Fitting a minibinder to a superoxide dismutase

A phenylalanine stands out in this binding site, an aromatic ring in a helical surface rich in leucine and isoleucine. It belongs to the target, a superoxide dismutase from a Planctomycetota bacterium. The binder is a 63-residue minibinder made of two helices joined by a loop.

The target sequence, which may be one domain of the protein: MKTILALSTLIASITLVNSSPSVGTATAPTELTGPPLHCQVPCGIYGDKMRIDMLMEDCATIEKAMTTLQAMDAEKSPSKNQMVRWVMTKEQHAQNIQDTVAAYWLAQRVKAPKGSNNPEVDKLGGSLTNFPYHLQLKYMHRITVAAMKCKQTTDKSHVEALRKTALEFSATYFSAEDLKHLSEHEHSEHK

The starting binder: DEEEKFMEKLIKMVKPLQAAQELAKDFMKIKDKIPPEDAVEIAKEIEKIFQEIDDEMEKEASQ

Modelled complex:
Amino acid sequence: MKTILALSTLIASITLVNSSPSVGTATAPTELTGPPLHCQVPCGIYGDKMRIDMLMEDCATIEKAMTTLQAMDAEKSPSKNQMVRWVMTKEQHAQNIQDTVAAYWLAQRVKAPKGSNNPEVDKLGGSLTNFPYHLQLKYMHRITVAAMKCKQTTDKSHVEALRKTALEFSATYFSAEDLKHLSEHEHSEHK
Amino acid sequence: DEEEKFMEKLIKMVKPLQAAQELAKDFMKIKDKIPPEDAVEIAKEIEKIFQEIDDEMEKEASQ
């Protein structure tokens, strides 16, 4: 944290020396990466959060199935019908996670940042500005692999990996402002 | 309760990452206005900050 503050101060000093009167306080709504100015409802972050919540509910179901199957495996005469139903439940919910990663997150929500016109400068700075996107891809792949392992075993470490990775992905996807809006909406909806 | 703990961890993880992203954006504005060797050193420090944040996120997510 002190390193970030020191570098921020240094860069601000350079910006002040090299620029005309402090323009950095001007809010330019021309950025297309944010919500439209006339749209006061955050477009899509509630749907995004709902899908994270659904993923976490799938994890809870998978874990319950794993626990139940482990207990039944220790029984002398477990119900074979119930064992099959719990295996199918575990696999169905793990498959739903993989489908959502492919069709929702990777296909629609996780987007590469826009490129620039200078490859040499972009190489130096592009790695820095693309870092959250690269993490998002890494975590979505880890979620997909962990879900596959949840289908294959009753080892709860894999559903724990799903929960952990969902949290890590969310930290790279939602901004602090998004989280403020999500927290305020949750309180008003549940009261 | 589980959702509240999830959101608390998420807020804790997002703040340093967002600060580092703003630092990177600010650096990108000035990188061509300073000597190239200084730009490389600042970029290396920012990259180290991102790696430290990634490491801290993994620790937080595991608790």

That ring is the target's Phe131, which meets the binder's second helix along with its neighbor Leu128. The binder's first helix runs from the target's Lys49, past Leu167, Ala171 and Leu179, to the target's N-terminal helix.

All structures and outcomes here come from comparing computer predictions, and none is measured. Each candidate is made from, and judged against, the best design so far, called the template.

1. Q: What happens on changing leucine 10 to valine and alanine 19 to lysine? In the binder's first helix, Leu10 rests on the target's Leu167, Ser170, Ala171 and Leu179, while Ala19 grazes target Ile4. A: The candidate is a poorer predicted binder, so the template stays. Val10 no longer reaches Ala171, Lys19 finds no lasting partner, and binder Gln18 loses its hydrogen bond to the target. Valine may be too short here, though either edit could be responsible.

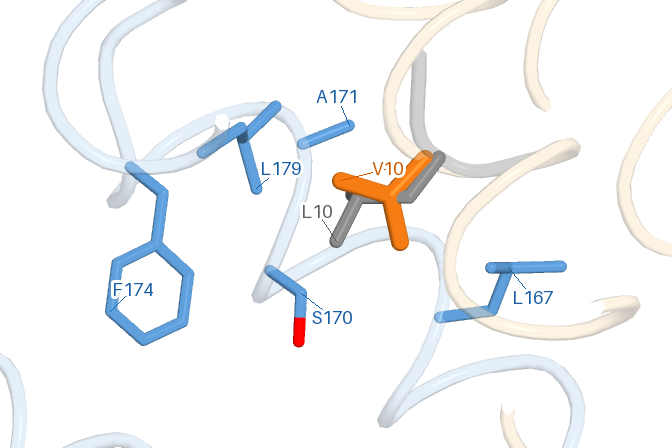
Leucine 10 to valine, with the old side chain gray, the new one orange, and target residues including Leu167, Ala171 and Leu179 blue. Each close-up shows one of several predicted models, with close polar atoms joined by dashes; a bond that most other predictions lack is treated as absent in the text.

2. Q: What about leucine 10 to phenylalanine with isoleucine 49 to alanine? Leu10 occupies that same patch, and Ile49, in the second helix, lies against the target's Thr3 and Ile4. A: By the model, this candidate is far less likely to bind, and it is dropped. It has no reliable placement on the target. Crowding by the ring and lost packing at position 49 are both plausible causes.

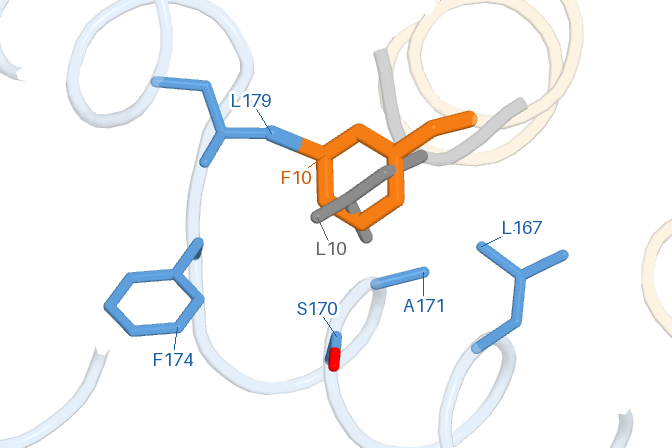
Leucine 10 to phenylalanine, among the target's Leu167, Ala171, Phe174 and Leu179.

3. Q: How does the first helix take proline 16 to isoleucine and isoleucine 30 to valine? Pro16 touches target Met1, and Ile30 meets the target's Ile11, Ile14 and Thr15. A: The result is a much poorer predicted binder, and neither edit is kept. The model cannot settle on a bound arrangement, so there are no contacts to explain the drop.

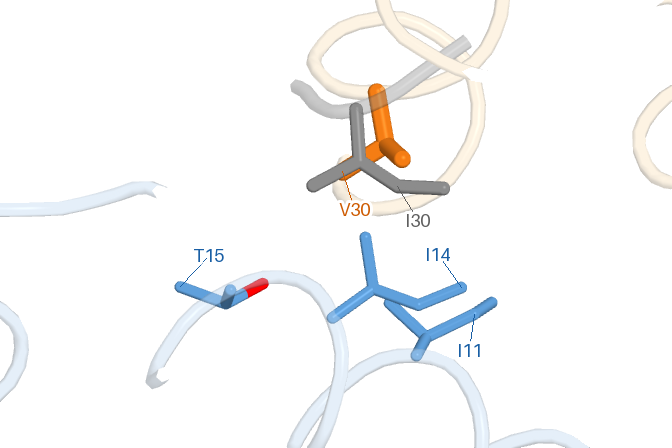
Isoleucine 30 to valine, laid onto the template's pose beside the target's Ile11, Ile14 and Thr15.

4. Q: What follows from aspartate 32 to glycine and phenylalanine 50 to isoleucine? Asp32 has no regular target partner, while Phe50, in the second helix, sits against the target's Leu128 and Phe131. A: Binding is much less likely, by the model, and the template stands. The complex is too uncertain to read. Glycine can loosen a helix and branched isoleucine may fit badly, but these effects cannot be separated.

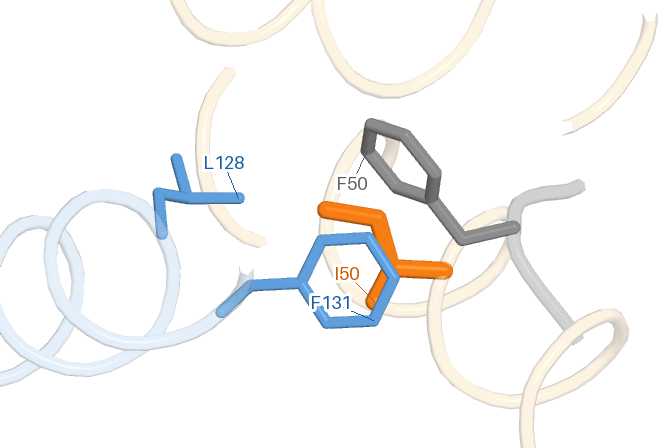
Phenylalanine 50 to isoleucine, next to the target's Leu128 and Phe131.

5. Q: What do leucine 17 to phenylalanine and isoleucine 30 to leucine do? In the first helix, Leu17 touches target Thr172, and Ile30 lies along the target's Ile11, Ile14 and Thr15. A: The candidate is about as likely to bind, by the model, so the template is unchanged. Phe17 adds the target's Pro132 and Leu135, but Leu30 lets go of Ile11 and binder Leu23 loses target Ile4. The gains and losses may cancel.

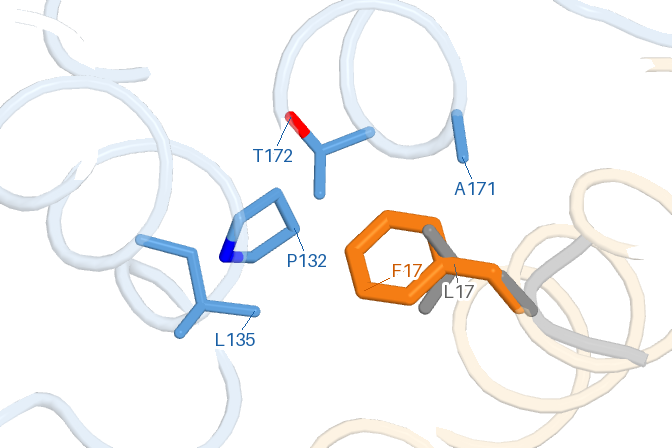
Leucine 17 to phenylalanine, with the target's Pro132, Leu135, Ala171 and Thr172.

6. Q: How do leucine 23 to alanine and methionine 57 to phenylalanine fare? Leu23, in the first helix, nestles among the target's Ile4, Leu7 and Ser8. Met57, in the second, only brushes the target's Tyr139, Glu168, Ala171 and Thr172. A: This is a far poorer predicted binder and is set aside. No dependable complex emerges. Alanine may leave a hydrophobic gap, or the rigid ring may lack room.

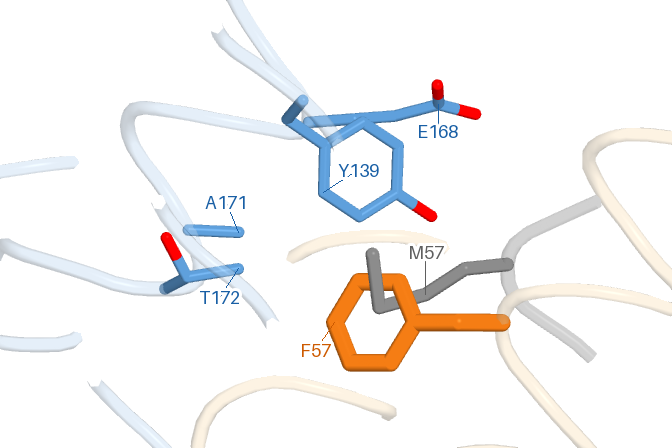
Methionine 57 to phenylalanine, near the target's Tyr139, Glu168, Ala171 and Thr172.

7. Q: What does glutamine 18 to aspartate do alone? Gln18, in the first helix, hydrogen bonds to the backbone of target Ala176. A: The candidate is a better predicted binder and becomes the template. Asp18 keeps that bond and also rests against target Ser175. Ala176 begins a target helix, where exposed backbone NH groups often welcome a short, negatively charged side chain, which may explain the gain.

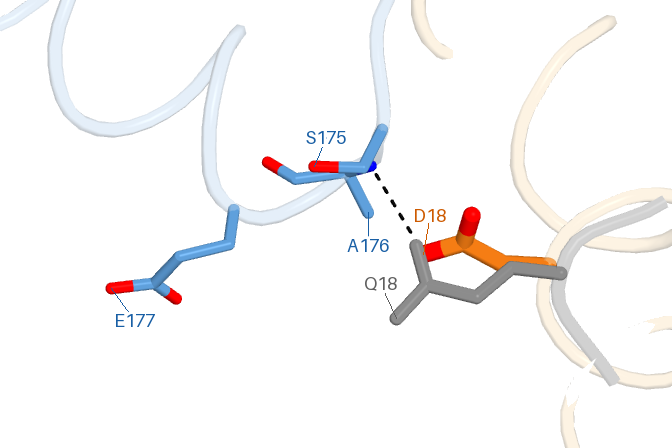
Glutamine 18 to aspartate, beside the target's Ser175, Ala176 and Glu177.

8. Q: What comes of isoleucine 34 to methionine and phenylalanine 50 to leucine? Ile34, in the binder's loop, touches target Ile14, and Phe50 contacts the target's Leu128 and Phe131. A: By the model, the candidate is less likely to bind, and it is not kept. Leu50 holds the same partners, but Met34 has no steady contact and binder Leu23 loses the target's Ile4 and Ser8. Looser packing on the target's N-terminal helix may be the cost.

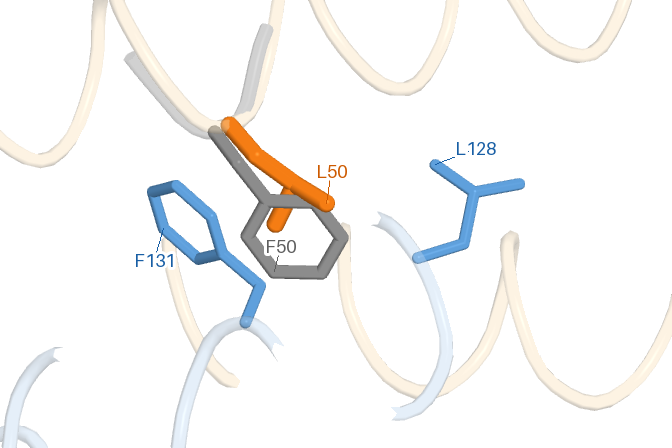
Phenylalanine 50 to leucine, with the target's Leu128 and Phe131.

9. Q: What about glutamate 3 to asparagine with valine 14 to arginine, both in the first helix? Glu3 forms a salt bridge with target Lys49 but sits near the target's negative Asp53 and Glu186. Val14 touches the target's Ala171, Ser175, Ala176 and Leu179. A: The pair makes a better predicted binder, and both edits join Asp18 in the template. Asn3 hydrogen bonds to Lys49 and Glu186. Arg14 hydrogen bonds to the target backbone at Ala171, Thr172 and Phe174 while lying against Phe174, Ser175, Ala176 and Leu179. Relief of repulsion and arginine's fit to carbonyls at a helix end could each contribute.

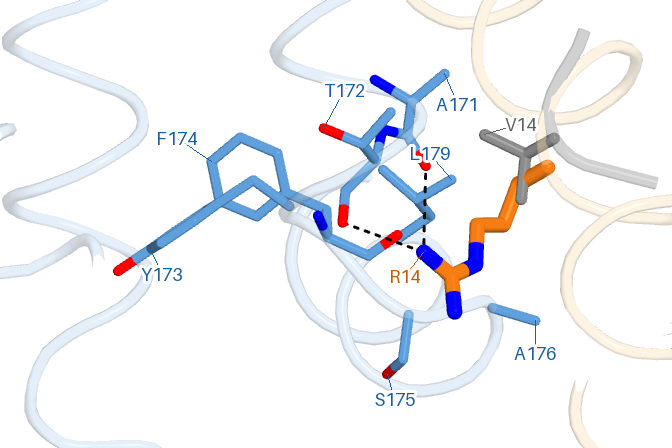
Valine 14 to arginine, with the target's Ala171 through Ala176 and Leu179.

10. Q: How does the second helix take alanine 43 to tyrosine and isoleucine 46 to tryptophan? Ala43 just reaches target Leu128, and Ile46 rests on it. A: The candidate is much less likely to bind, by the model, and is discarded. Tyr43 meets target Leu124, and Trp46 meets the target's Ser127 and Leu128. Farther off, binder Arg14 loses its bond to target Thr172 and some packing, suggesting that the added bulk shifts the binder.

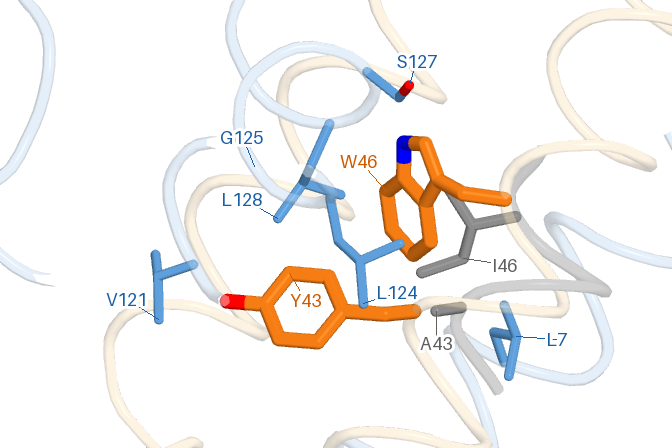
Alanine 43 to tyrosine and isoleucine 46 to tryptophan, near the target's Leu7, Leu124, Ser127 and Leu128.

11. Q: What results from phenylalanine 6 to tyrosine and phenylalanine 50 to methionine? Phe6, in the first helix, sits among the target's Lys49, Ile52, Met56 and Leu167. In this template, Phe50 touches target Phe131. A: A far poorer predicted binder results, and the template holds. Tyr6 loses Lys49 and Ile52, while Met50 keeps Phe131 and adds target Leu128. The new hydroxyl may suit the largely hydrophobic pocket badly, though it is not tested alone.

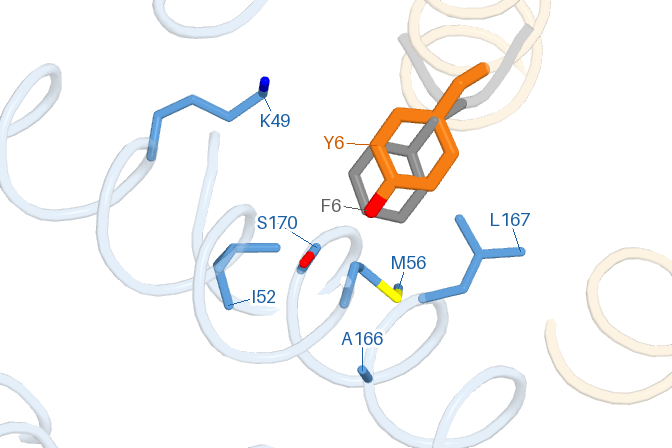
Phenylalanine 6 to tyrosine, among the target's Lys49, Ile52, Met56 and Leu167.

12. Q: How do lysine 9 to isoleucine and phenylalanine 50 to valine fare? Lys9, in the first helix, leans on target Leu167, and Phe50 on target Phe131. A: Binding is less likely, by the model, and both edits are dropped. The new residues keep those partners, but binder Arg14 and Asp18 lose their backbone bonds to the target's Phe174 and Ala176, respectively. The binder may be reseating itself around the shorter side chains.

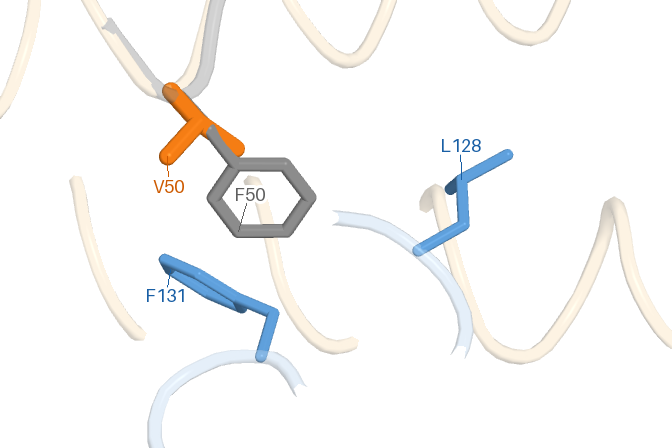
Phenylalanine 50 to valine, beside the target's Leu128 and Phe131.

13. Q: What does leucine 17 to lysine do alone? Leu17, midway along the first helix, lies against target Thr172. A: It gives a much poorer predicted binder, so leucine stays. The model finds no convincing way to seat the candidate. Since phenylalanine appears tolerated here in candidate 5, the likely problem is placing a charge in hydrophobic surroundings.

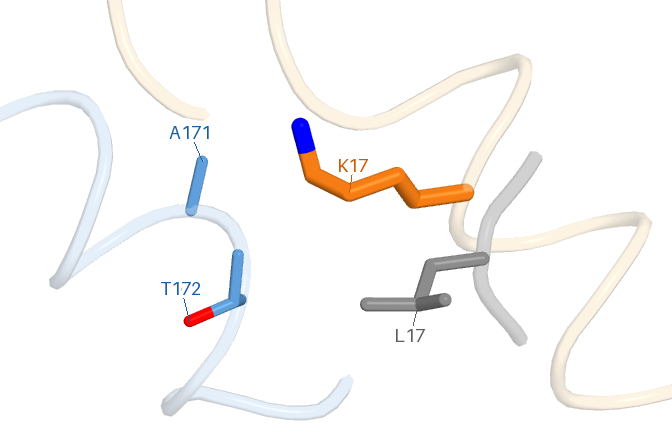
Leucine 17 to lysine, next to the target's Ala171 and Thr172.

14. Q: What if lysine 9 to isoleucine comes with phenylalanine 50 to alanine? Again, Lys9 touches target Leu167 and Phe50 touches target Phe131. A: By the model, this candidate is far less likely to bind, and the template remains. Both contacts persist, but binder Asp18, Met28 and Ile34 lose their links to the target's Ala176, Gly125 and Ile14, respectively. Only position 50 differs from candidate 12, so alanine serves worse than valine here, probably because it fills less space.

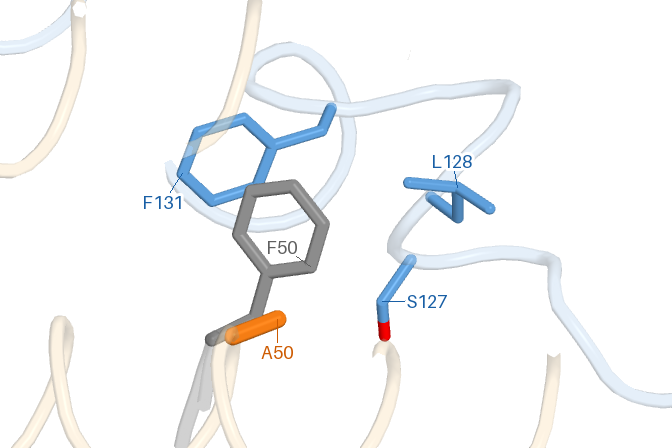
Phenylalanine 50 to alanine, with the target's Ser127, Leu128 and Phe131.

15. Q: What follows from aspartate 18 to tyrosine and glutamate 58 to glutamine? Asp18 touches target Ala176 and bonds to its backbone. Glu58, in the second helix, forms a salt bridge with target Lys164 near the like-charged target Glu168. A: The candidate is a much poorer predicted binder and goes no further. Tyr18 has no stable contact, and Gln58 trades the salt bridge for a backbone hydrogen bond with Glu168. The lost polar anchors probably outweigh any relief of repulsion.

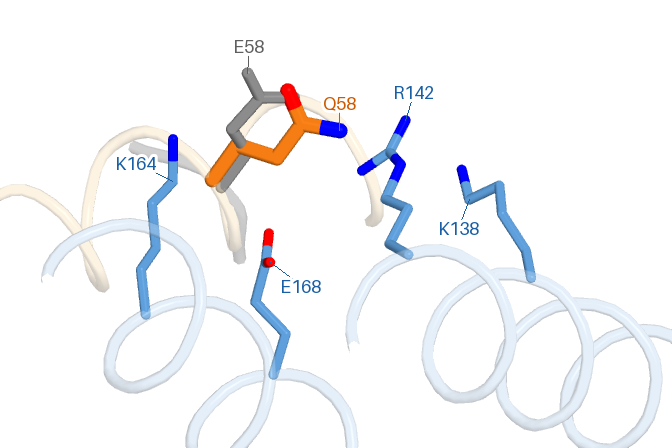
Glutamate 58 to glutamine, among the target's Lys138, Arg142, Lys164 and Glu168.

16. Q: What about the adjacent edits isoleucine 49 to valine and phenylalanine 50 to leucine? Ile49 meets the target's Thr3 and Ile4, and Phe50 meets target Phe131. A: The candidate is less likely to bind, by the model, and is not adopted. Those contacts remain and Leu50 adds target Leu128, while binder Ile34 loses target Ile14. The contacts do not clearly explain the decline.

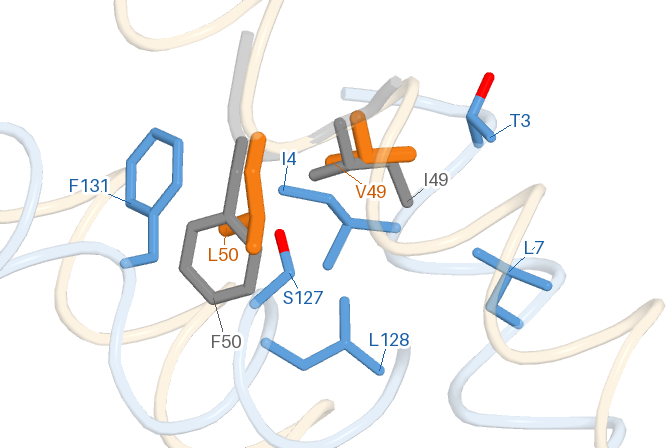
Isoleucine 49 to valine and phenylalanine 50 to leucine, with the target's Thr3, Ile4, Leu128 and Phe131.

17. Q: What comes of phenylalanine 50 to lysine and methionine 57 to leucine? Phe50 rests on target Phe131, and Met57 skims the target's Leu135, Tyr139, Glu168, Ala171 and Thr172. A: This is a better predicted binder, and it becomes the template. Lys50 lies along the target's Ser127, Leu128 and Phe131 and hydrogen bonds to Ser127, while Leu57 skims the same residues as before. Elsewhere, binder Met7 gains the target's Leu179 and Leu182, though the losses include Asp18's backbone bond. Lysine may offer both a long hydrocarbon stem and a useful polar tip, but the credit cannot be divided between the edits.

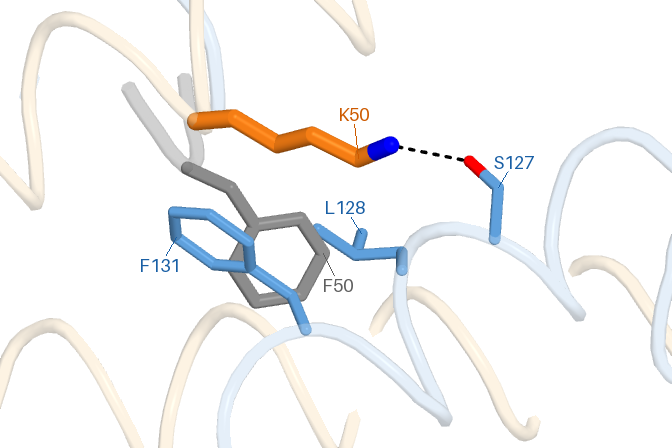
Phenylalanine 50 to lysine, beside the target's Ser127, Leu128 and Phe131.

18. Q: How does the second helix take isoleucine 53 to valine and alanine 61 to arginine? Ile53 touches target Phe131, and Ala61 sits against the target's Lys164 and Glu168. A: By the model, binding is far less likely, so the template stands. Val53 keeps Phe131. Arg61 gains a salt bridge with Glu168 and hydrogen bonds with the target's Lys164 and Thr165, but approaches the positive target Arg142. That repulsion may contribute, as may binder Ala20 and Gln21 losing their hold on target Leu128.

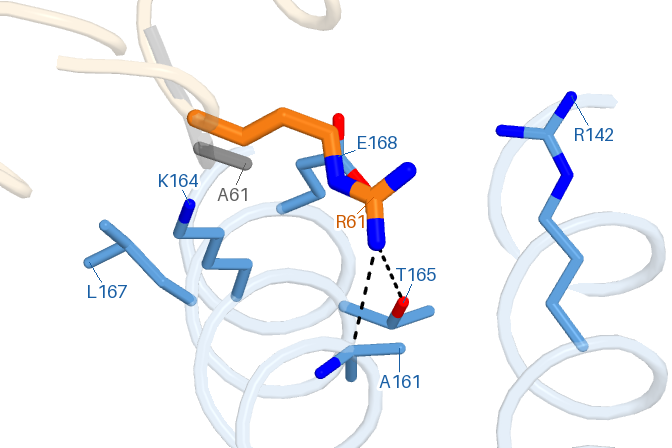
Alanine 61 to arginine, among the target's Arg142, Lys164, Thr165 and Glu168.

The best design overall is candidate 17, a far better predicted binder than the start, with a confidently modelled interface. It carries glutamate 3 to asparagine, valine 14 to arginine, glutamine 18 to aspartate, phenylalanine 50 to lysine and methionine 57 to leucine.

Its sequence: DENEKFMEKLIKMRKPLDAAQELAKDFMKIKDKIPPEDAVEIAKEIEKIKQEIDDELEKEASQ

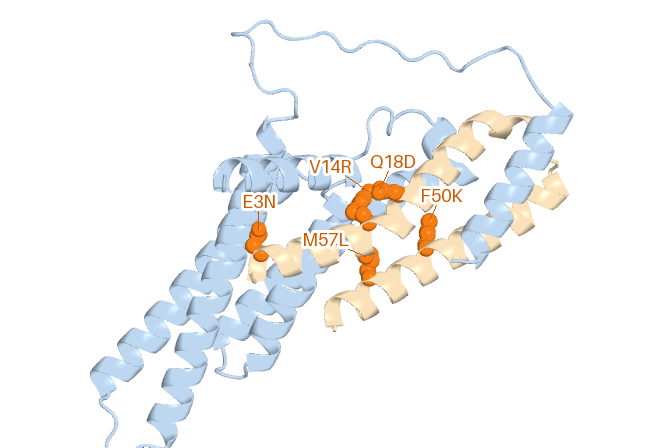
The whole final complex, with the target pale blue, the binder pale orange, and side chains that differ from the start as orange spheres.

What does this target want from a binder? The predictions favor a long hydrophobic face. Binder Phe6, Leu10, Met13 and Leu17 cover the target's Ile52, Leu167, Ala171, Thr172 and Leu179. Binder Leu23, Phe27, Ile30 and Ile49 hold the target's N-terminal helix, while binder Ile46 and Ile53 meet the target's Leu124 and Phe131.

Around that face, the predictions favor well-placed polar groups on the binder: a neutral amide at position 3 among mixed target charges, arginine at 14 against the target backbone, and aspartate at 18, although its hydrogen bond is absent from the final model. At 50 they favor lysine, paired with leucine at 57, reaching target Ser127 while still covering Phe131. Binder Asp54 and Glu58 supply salt bridges to the target's Lys138 and Lys164. Of the retained edits, only Asp18 is tested alone.

The predictions disfavor lysine at binder position 17. With less certainty, because the edits come in pairs, they also disfavor smaller hydrophobic residues in place of the ring at 50, large aromatics at 43 and 46, and replacing Phe6, Leu10 or Leu23. Added local contacts are no guarantee of better predicted binding, especially when contacts elsewhere along the helices slip.